# Shaping a minibinder against an RNA 2',3'-cyclic phosphodiesterase

An arginine rises from a strand of the target, the RNA 2',3'-cyclic phosphodiesterase of Caldisericum exile, and meets the middle helix of a 69-residue minibinder. Around it lie histidines, phenylalanines and more basic side chains. All structures and binding outcomes here are computed predictions, and none comes from an experiment.

Target sequence: MRIFISLKTTPYEDELFKILCDLKKKIRGDIKWVSKDNLHVTTKFLGEVEESFLQEIFRIVKETVKISKPFSFEIKGISGFPKKDFARVLFFSIVDFDKNIENIMKILDKDFEKYHFKREESYVPHITFGRCRRNYINLNEYKFEDFDFVVNALGLTVYESILMSNGPIYKEIETFNFKD

Starting binder: GELTVVEKMKLAIVEYLYNYADELGMSLEDIDEIVADDGNEDPDDFLDEMVKMFPKHKEKLIELAKEAR

That arginine is the target's Arg131. Every mutation is made in the binder, and each variant is built on and compared with the incumbent, the best design so far.

## The middle helix and the loop leading into it

Problem: The binder's Met26 grazes the target's Arg88 and Val89, while its Glu29 hydrogen-bonds to His40 and Thr42 and rests on Phe45. What follows from methionine 26 to leucine with glutamate 29 to histidine?

Solution: Predicted affinity is higher, and this variant becomes the incumbent. Leu26 packs on the target's Phe81 and Val89. His29 keeps both hydrogen bonds and adds Phe4, while the binder's Asp30 gains bonds to His126 and Thr128. Closer packing against aromatic rings probably helps, though neither mutation can be credited alone.

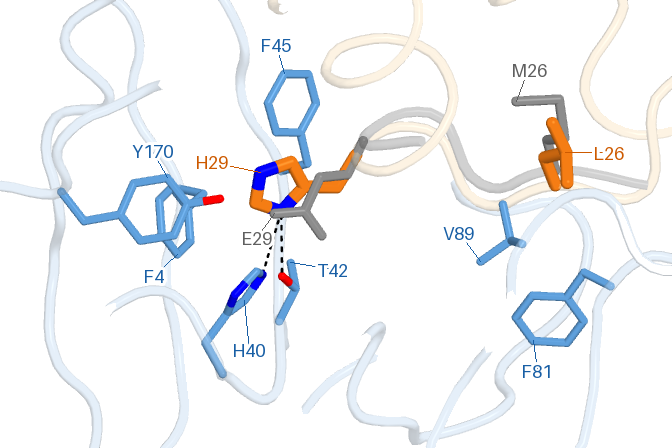
Glutamate 29 to histidine and methionine 26 to leucine near the target's Phe4, His40, Thr42, Phe45 and Phe81, with old side chains gray, new ones orange and target residues blue. In every panel, a dashed line is a polar contact in that particular model; the description keeps to bonds found in a majority of the models.

Problem: In helix 1, Leu11 brushes the target's Arg2 and Glu48, and Glu15 pairs with Lys118; in helix 2, Ile34 leans on Arg131. What about leucine 11 to arginine, glutamate 15 to phenylalanine and isoleucine 34 to phenylalanine?

Solution: Predicted binding hardly moves, so the incumbent stays. Arg11 pairs with the target's Glu48 and Phe34 spreads over Arg88, Val89, Arg131 and Cys132, but Phe15 finds no steady partner. Gains and losses may cancel.

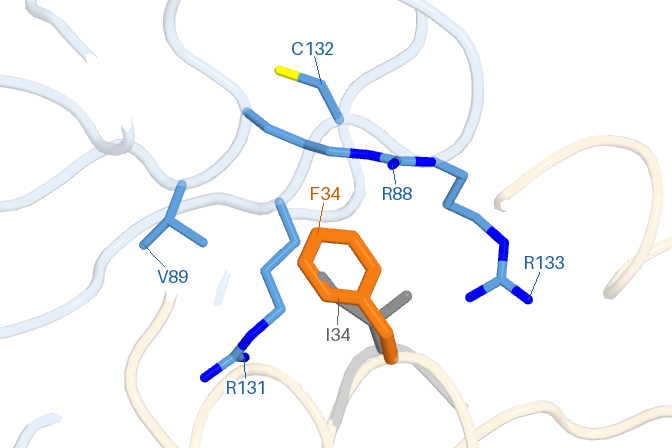
Isoleucine 34 to phenylalanine beside the target's Arg88, Val89 and Arg131.

Problem: Ser27, in the loop before helix 2, scarcely reaches the target's Glu120 and His126. How does serine 27 to proline fare?

Solution: The modelled interface improves, and proline is carried forward. Its ring packs on the target's Phe81 and His126. Proline also restricts the backbone, so it may steady the start of the helix.

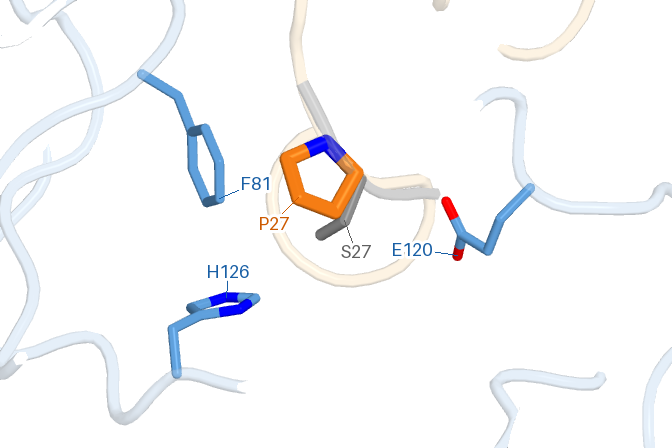
Serine 27 to proline near the target's Phe81, Glu120 and His126.

## The middle helix against the target's strands

Problem: The binder's Glu33 lies against the target's Arg131 and hydrogen-bonds to Tyr170. What does glutamate 33 to leucine do?

Solution: It is predicted to weaken binding greatly and is dropped. The binder shifts to another pose, where Leu33 has no lasting contact. Leucine offers neither charge nor hydrogen bonds, which suggests that the carboxylate helps position the helix.

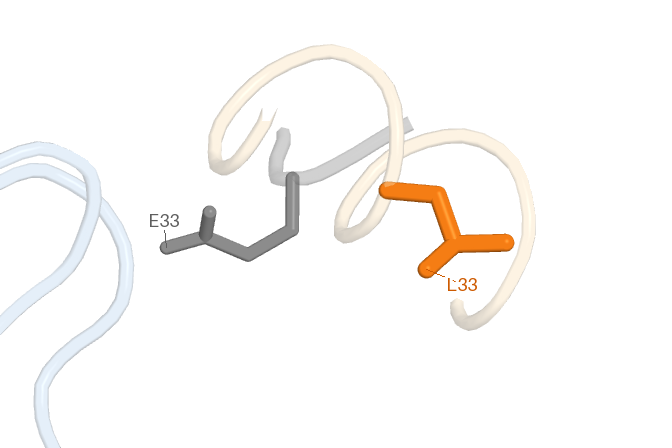
Glutamate 33 to leucine, with the earlier binder overlaid on the variant.

Problem: The binder's Leu28 rests on the target's Lys118 and Glu120, and its Asp32 forms a salt bridge with Arg2 beside Phe45. What comes of leucine 28 to aspartate with aspartate 32 to glutamine?

Solution: Predicted affinity is far lower, and the incumbent holds. Asp28 pairs with the target's Lys118 and keeps the backbone bond to Glu120, but puts a negative charge near that glutamate. Gln32 still touches Phe45 but loses the Arg2 bridge. The repulsion, the lost bridge or both could be responsible.

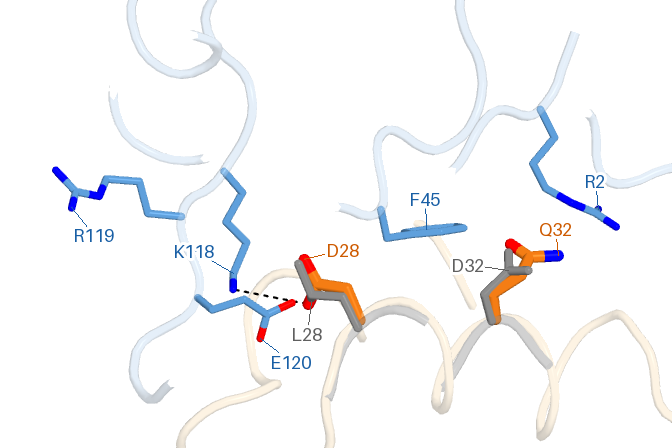
Leucine 28 to aspartate and aspartate 32 to glutamine near the target's Arg2, Phe45, Lys118 and Glu120.

Problem: The binder's Asp30 touches the target's Val89, hydrogen-bonds to His126 and Thr128, and pairs with Arg131. What happens with aspartate 30 to arginine?

Solution: This mutation is predicted to destabilize the complex severely, and aspartate stays. No reliable pose emerges, so new contacts cannot be described. A long, positive side chain is probably ill suited to a snug site beside the target's Arg131.

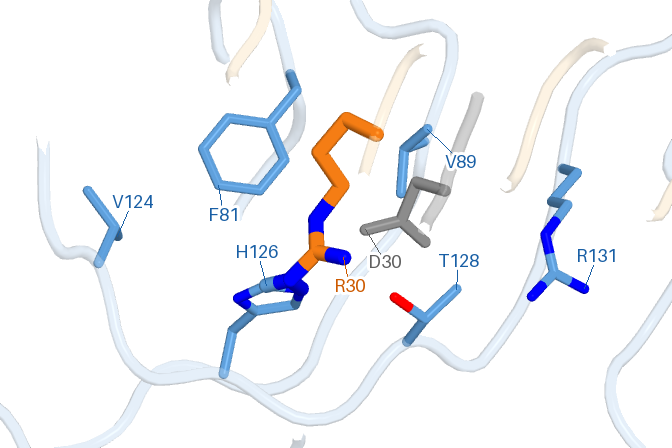
Aspartate 30 to arginine near the target's Val89, His126, Thr128 and Arg131.

## The flanks of the interface

Problem: Tyr18 in helix 1 packs on the target's Phe45, Asp37 in helix 2 meets Lys32 and pairs with Arg131, and Asp48 in helix 3 has no steady partner. What about tyrosine 18 to glutamine, aspartate 37 to glutamate and aspartate 48 to glutamate?

Solution: Together they are predicted to strengthen binding, and all three enter the incumbent. Gln18 touches the target's Phe45 and Lys118, Glu37 adds packing to its Arg131 bridge, and the binder's Glu48 remains unengaged. The binder's Glu7 and Leu11 now reach Leu163, although His29 loses its bond to His40. Glutamate's extra reach may help, but its share is unknown.

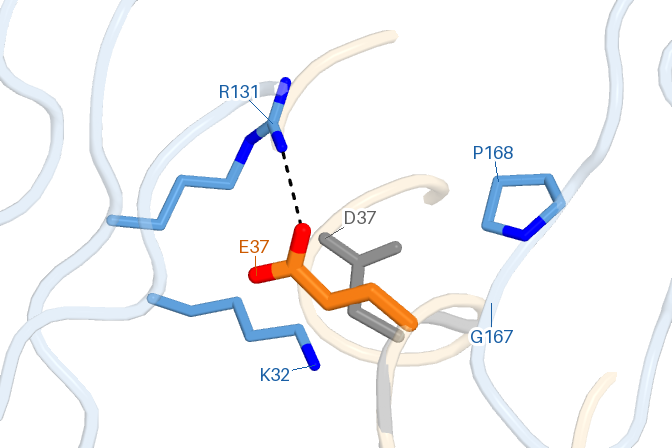
Aspartate 37 to glutamate near the target's Lys32 and Arg131.

Problem: Lys52 in helix 3 sits near the like-charged Arg134 of the target. What is the effect of lysine 52 to serine?

Solution: Predicted affinity is about the same, so lysine remains. Ser52 only grazes the target's Arg134, His29 regains its His40 bond, and contacts with Leu163, Ser165 and Pro168 are lost. Any repulsion removed was perhaps mild.

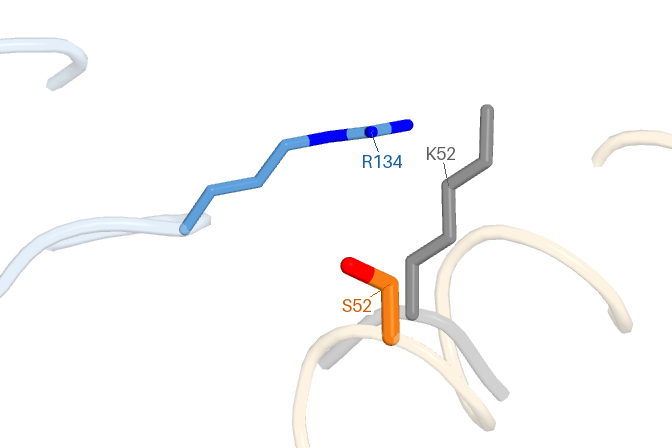
Lysine 52 to serine beside the target's Arg134.

Problem: The binder's Leu11 packs on the target's Arg2 and Leu163, Ile34 on Arg88 and Arg131, and the loop residue Asp38 pairs with Arg133. How do leucine 11 to arginine, isoleucine 34 to aspartate and aspartate 38 to asparagine fare?

Solution: The modelled interface deteriorates, and none is kept. Arg11 bridges to the target's Glu48 and Asp34 to Arg88 and Arg131, while Asn38 loses hold of Arg133. The new bridges apparently fail to repay the lost packing and the broken charge pair.

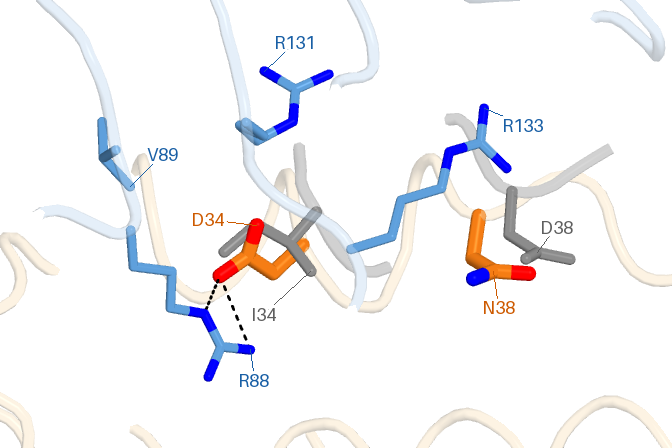
Isoleucine 34 to aspartate and aspartate 38 to asparagine near the target's Arg88, Arg131 and Arg133.

Problem: The binder's Leu28 now touches the target's Phe45, Lys118 and Glu120, and Glu49 in helix 3 pairs with Arg133 and Arg134. What about leucine 28 to histidine with glutamate 49 to tyrosine?

Solution: The pair is predicted to weaken binding and is set aside. His28 loses the target's Phe45. Tyr49 packs on Arg133 and bonds to its backbone, but gives up both salt bridges. The binder's Glu15 and Asp30 lose their bridges too, so poorer charge pairing is a plausible cause.

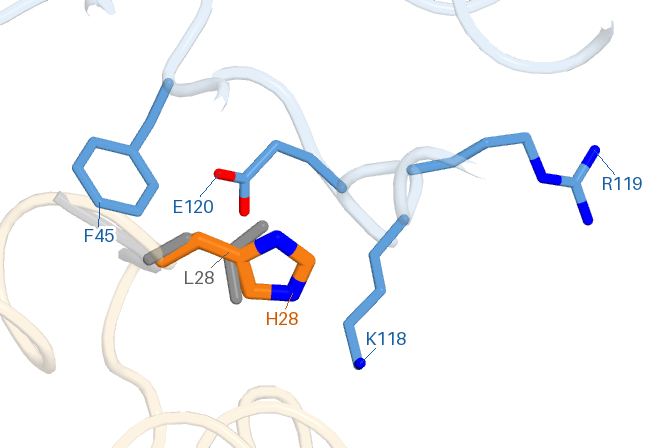
Leucine 28 to histidine near the target's Phe45, Lys118 and Glu120.

## The rim of the site

Problem: Gly39, in the loop after helix 2, just brushes the target's Ser165. What does glycine 39 to aspartate bring?

Solution: Predicted binding is essentially unchanged, and glycine stays. Asp39 only skims the target's Lys32, Ser165 and Asn166, probably too loosely to matter.

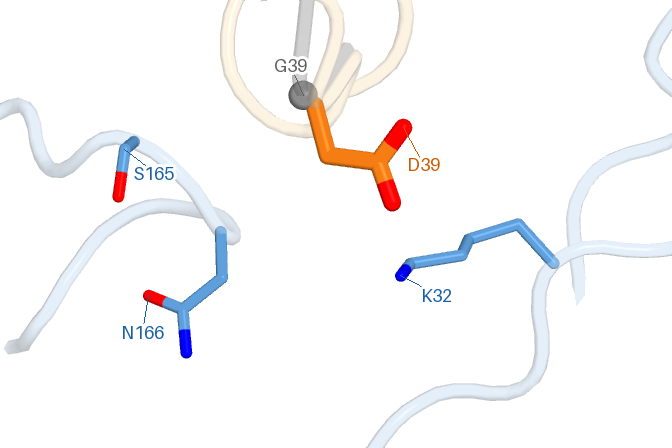
Glycine 39 to aspartate near the target's Lys32, Ser165 and Asn166.

Problem: Asn19 in helix 1 lightly touches the target's Lys118. What if asparagine 19 to aspartate accompanies glycine 39 to aspartate?

Solution: Again predicted affinity is level, and the incumbent stands. Asp19 forms a salt bridge with the target's Lys118, while Asp39 still grazes Ser165. That lysine already pairs with the binder's Glu15, so another partner may add little.

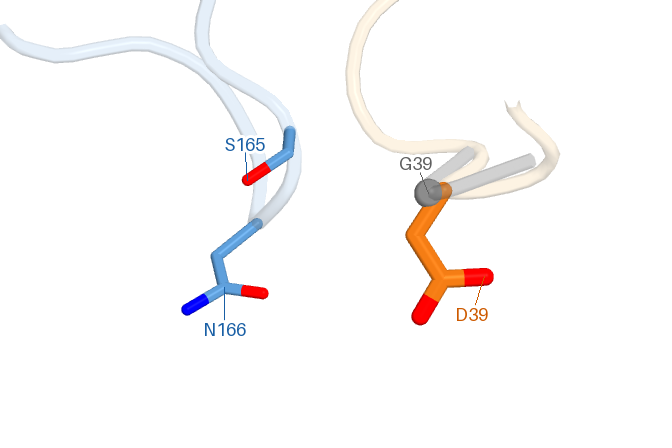
Glycine 39 to aspartate beside the target's Ser165 and Asn166.

## The aromatic patch and the arginine face

Problem: The binder's Pro27 packs on the target's Phe81 and His126, and Glu33 pairs with Arg131 and bonds to Tyr170. What follows from proline 27 to valine with glutamate 33 to arginine?

Solution: The modelled interface deteriorates sharply, and both are discarded. Val27 makes only glancing contacts. Arg33 bonds to the target's His40 and Thr42 but brings positive charge near Arg131, and helix 1 loses Leu163. As with leucine at 33, losing the carboxylate is a likely cause, though valine may contribute.

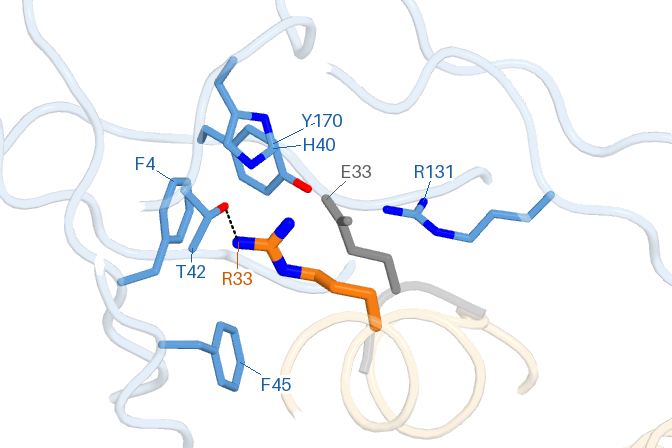
Glutamate 33 to arginine near the target's His40, Thr42, Arg131 and Tyr170.

Problem: The binder's Leu11 rests on the target's Arg2 and Leu163, Pro27 on Phe81 and His126, and Glu37 meets Lys32 and pairs with Arg131. What about leucine 11 to tyrosine, proline 27 to valine and glutamate 37 to histidine?

Solution: Predicted affinity is much lower, leaving the incumbent in place. Tyr11 keeps only the target's Arg2, and Val27 packs on Phe81, Glu120 and His126. His37 leaves Arg131 for Ser161, Leu163 and Pro168, with a backbone bond to Lys32. The lost salt bridge may matter, as may proline's lost rigidity.

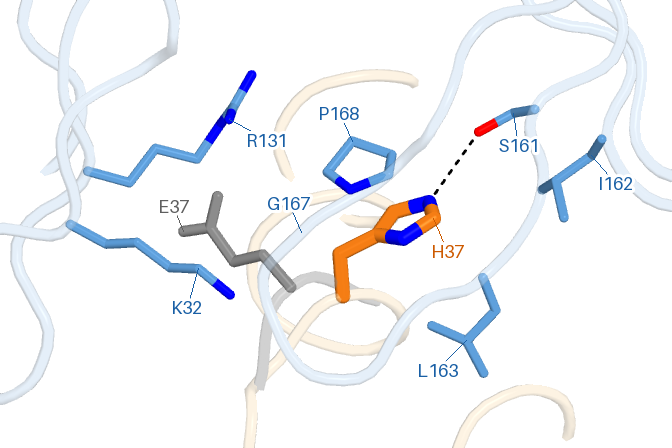
Glutamate 37 to histidine near the target's Lys32, Arg131, Ser161, Leu163 and Pro168.

Problem: The binder's Gln18 touches the target's Phe45 and Lys118, Leu26 covers Phe81, Arg88 and Val89, and Pro27 meets Phe81 and His126. What comes of glutamine 18 to tyrosine, leucine 26 to methionine and proline 27 to serine?

Solution: Restoring these starting residues is predicted to destabilize the complex, so the incumbent remains. Tyr18 keeps both partners, but Met26 holds only the target's Val89 and Ser27 makes faint contacts. Neither packs on Phe81, a loss that fits the earlier gain from proline alone.

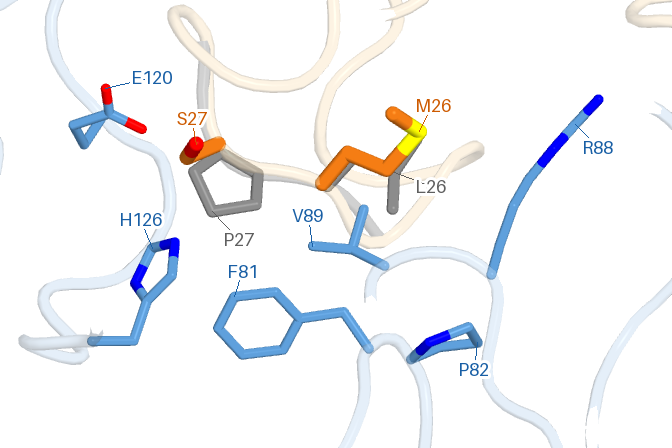
Leucine 26 to methionine and proline 27 to serine near the target's Phe81, Val89 and His126.

## What this target wants

The best design overall carries Gln18, Leu26, Pro27, His29, Glu37 and Glu48. Its predicted affinity is far higher than the starting binder's, and its interface is modelled with confidence.

Final binder: GELTVVEKMKLAIVEYLQNYADELGLPLHDIDEIVAEDGNEDPDDFLEEMVKMFPKHKEKLIELAKEAR

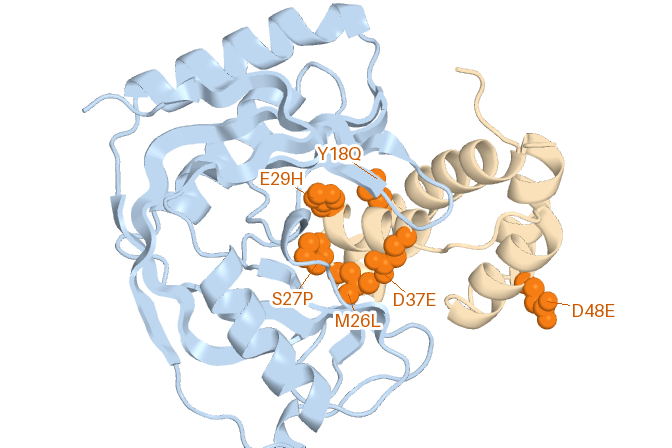
The final complex, with the target pale blue, the binder pale orange and side chains that differ from the start as orange spheres.

The predictions favor an acidic face on the middle helix, with Asp30, Glu33 and Glu37 around the target's Arg131. The evidence is clearest at 30 and 33, where single mutations are very costly. They also favor proline at 27 against the target's Phe81 and His126.

Variants with combined mutations support, less directly, the binder's Leu26 on Phe81, Leu28 and His29 on Phe45, and a nonpolar side chain at 34. They also suggest keeping acids at 32, 38 and 49 to meet the target's Arg2, Arg133 and Arg134. Mutations at binder positions 19, 39 and 52 make little predicted difference.

The predictions argue against positive charge facing the target's Arg131, against stripping acids from the middle helix, and against assuming that a new salt bridge will repay lost nonpolar packing.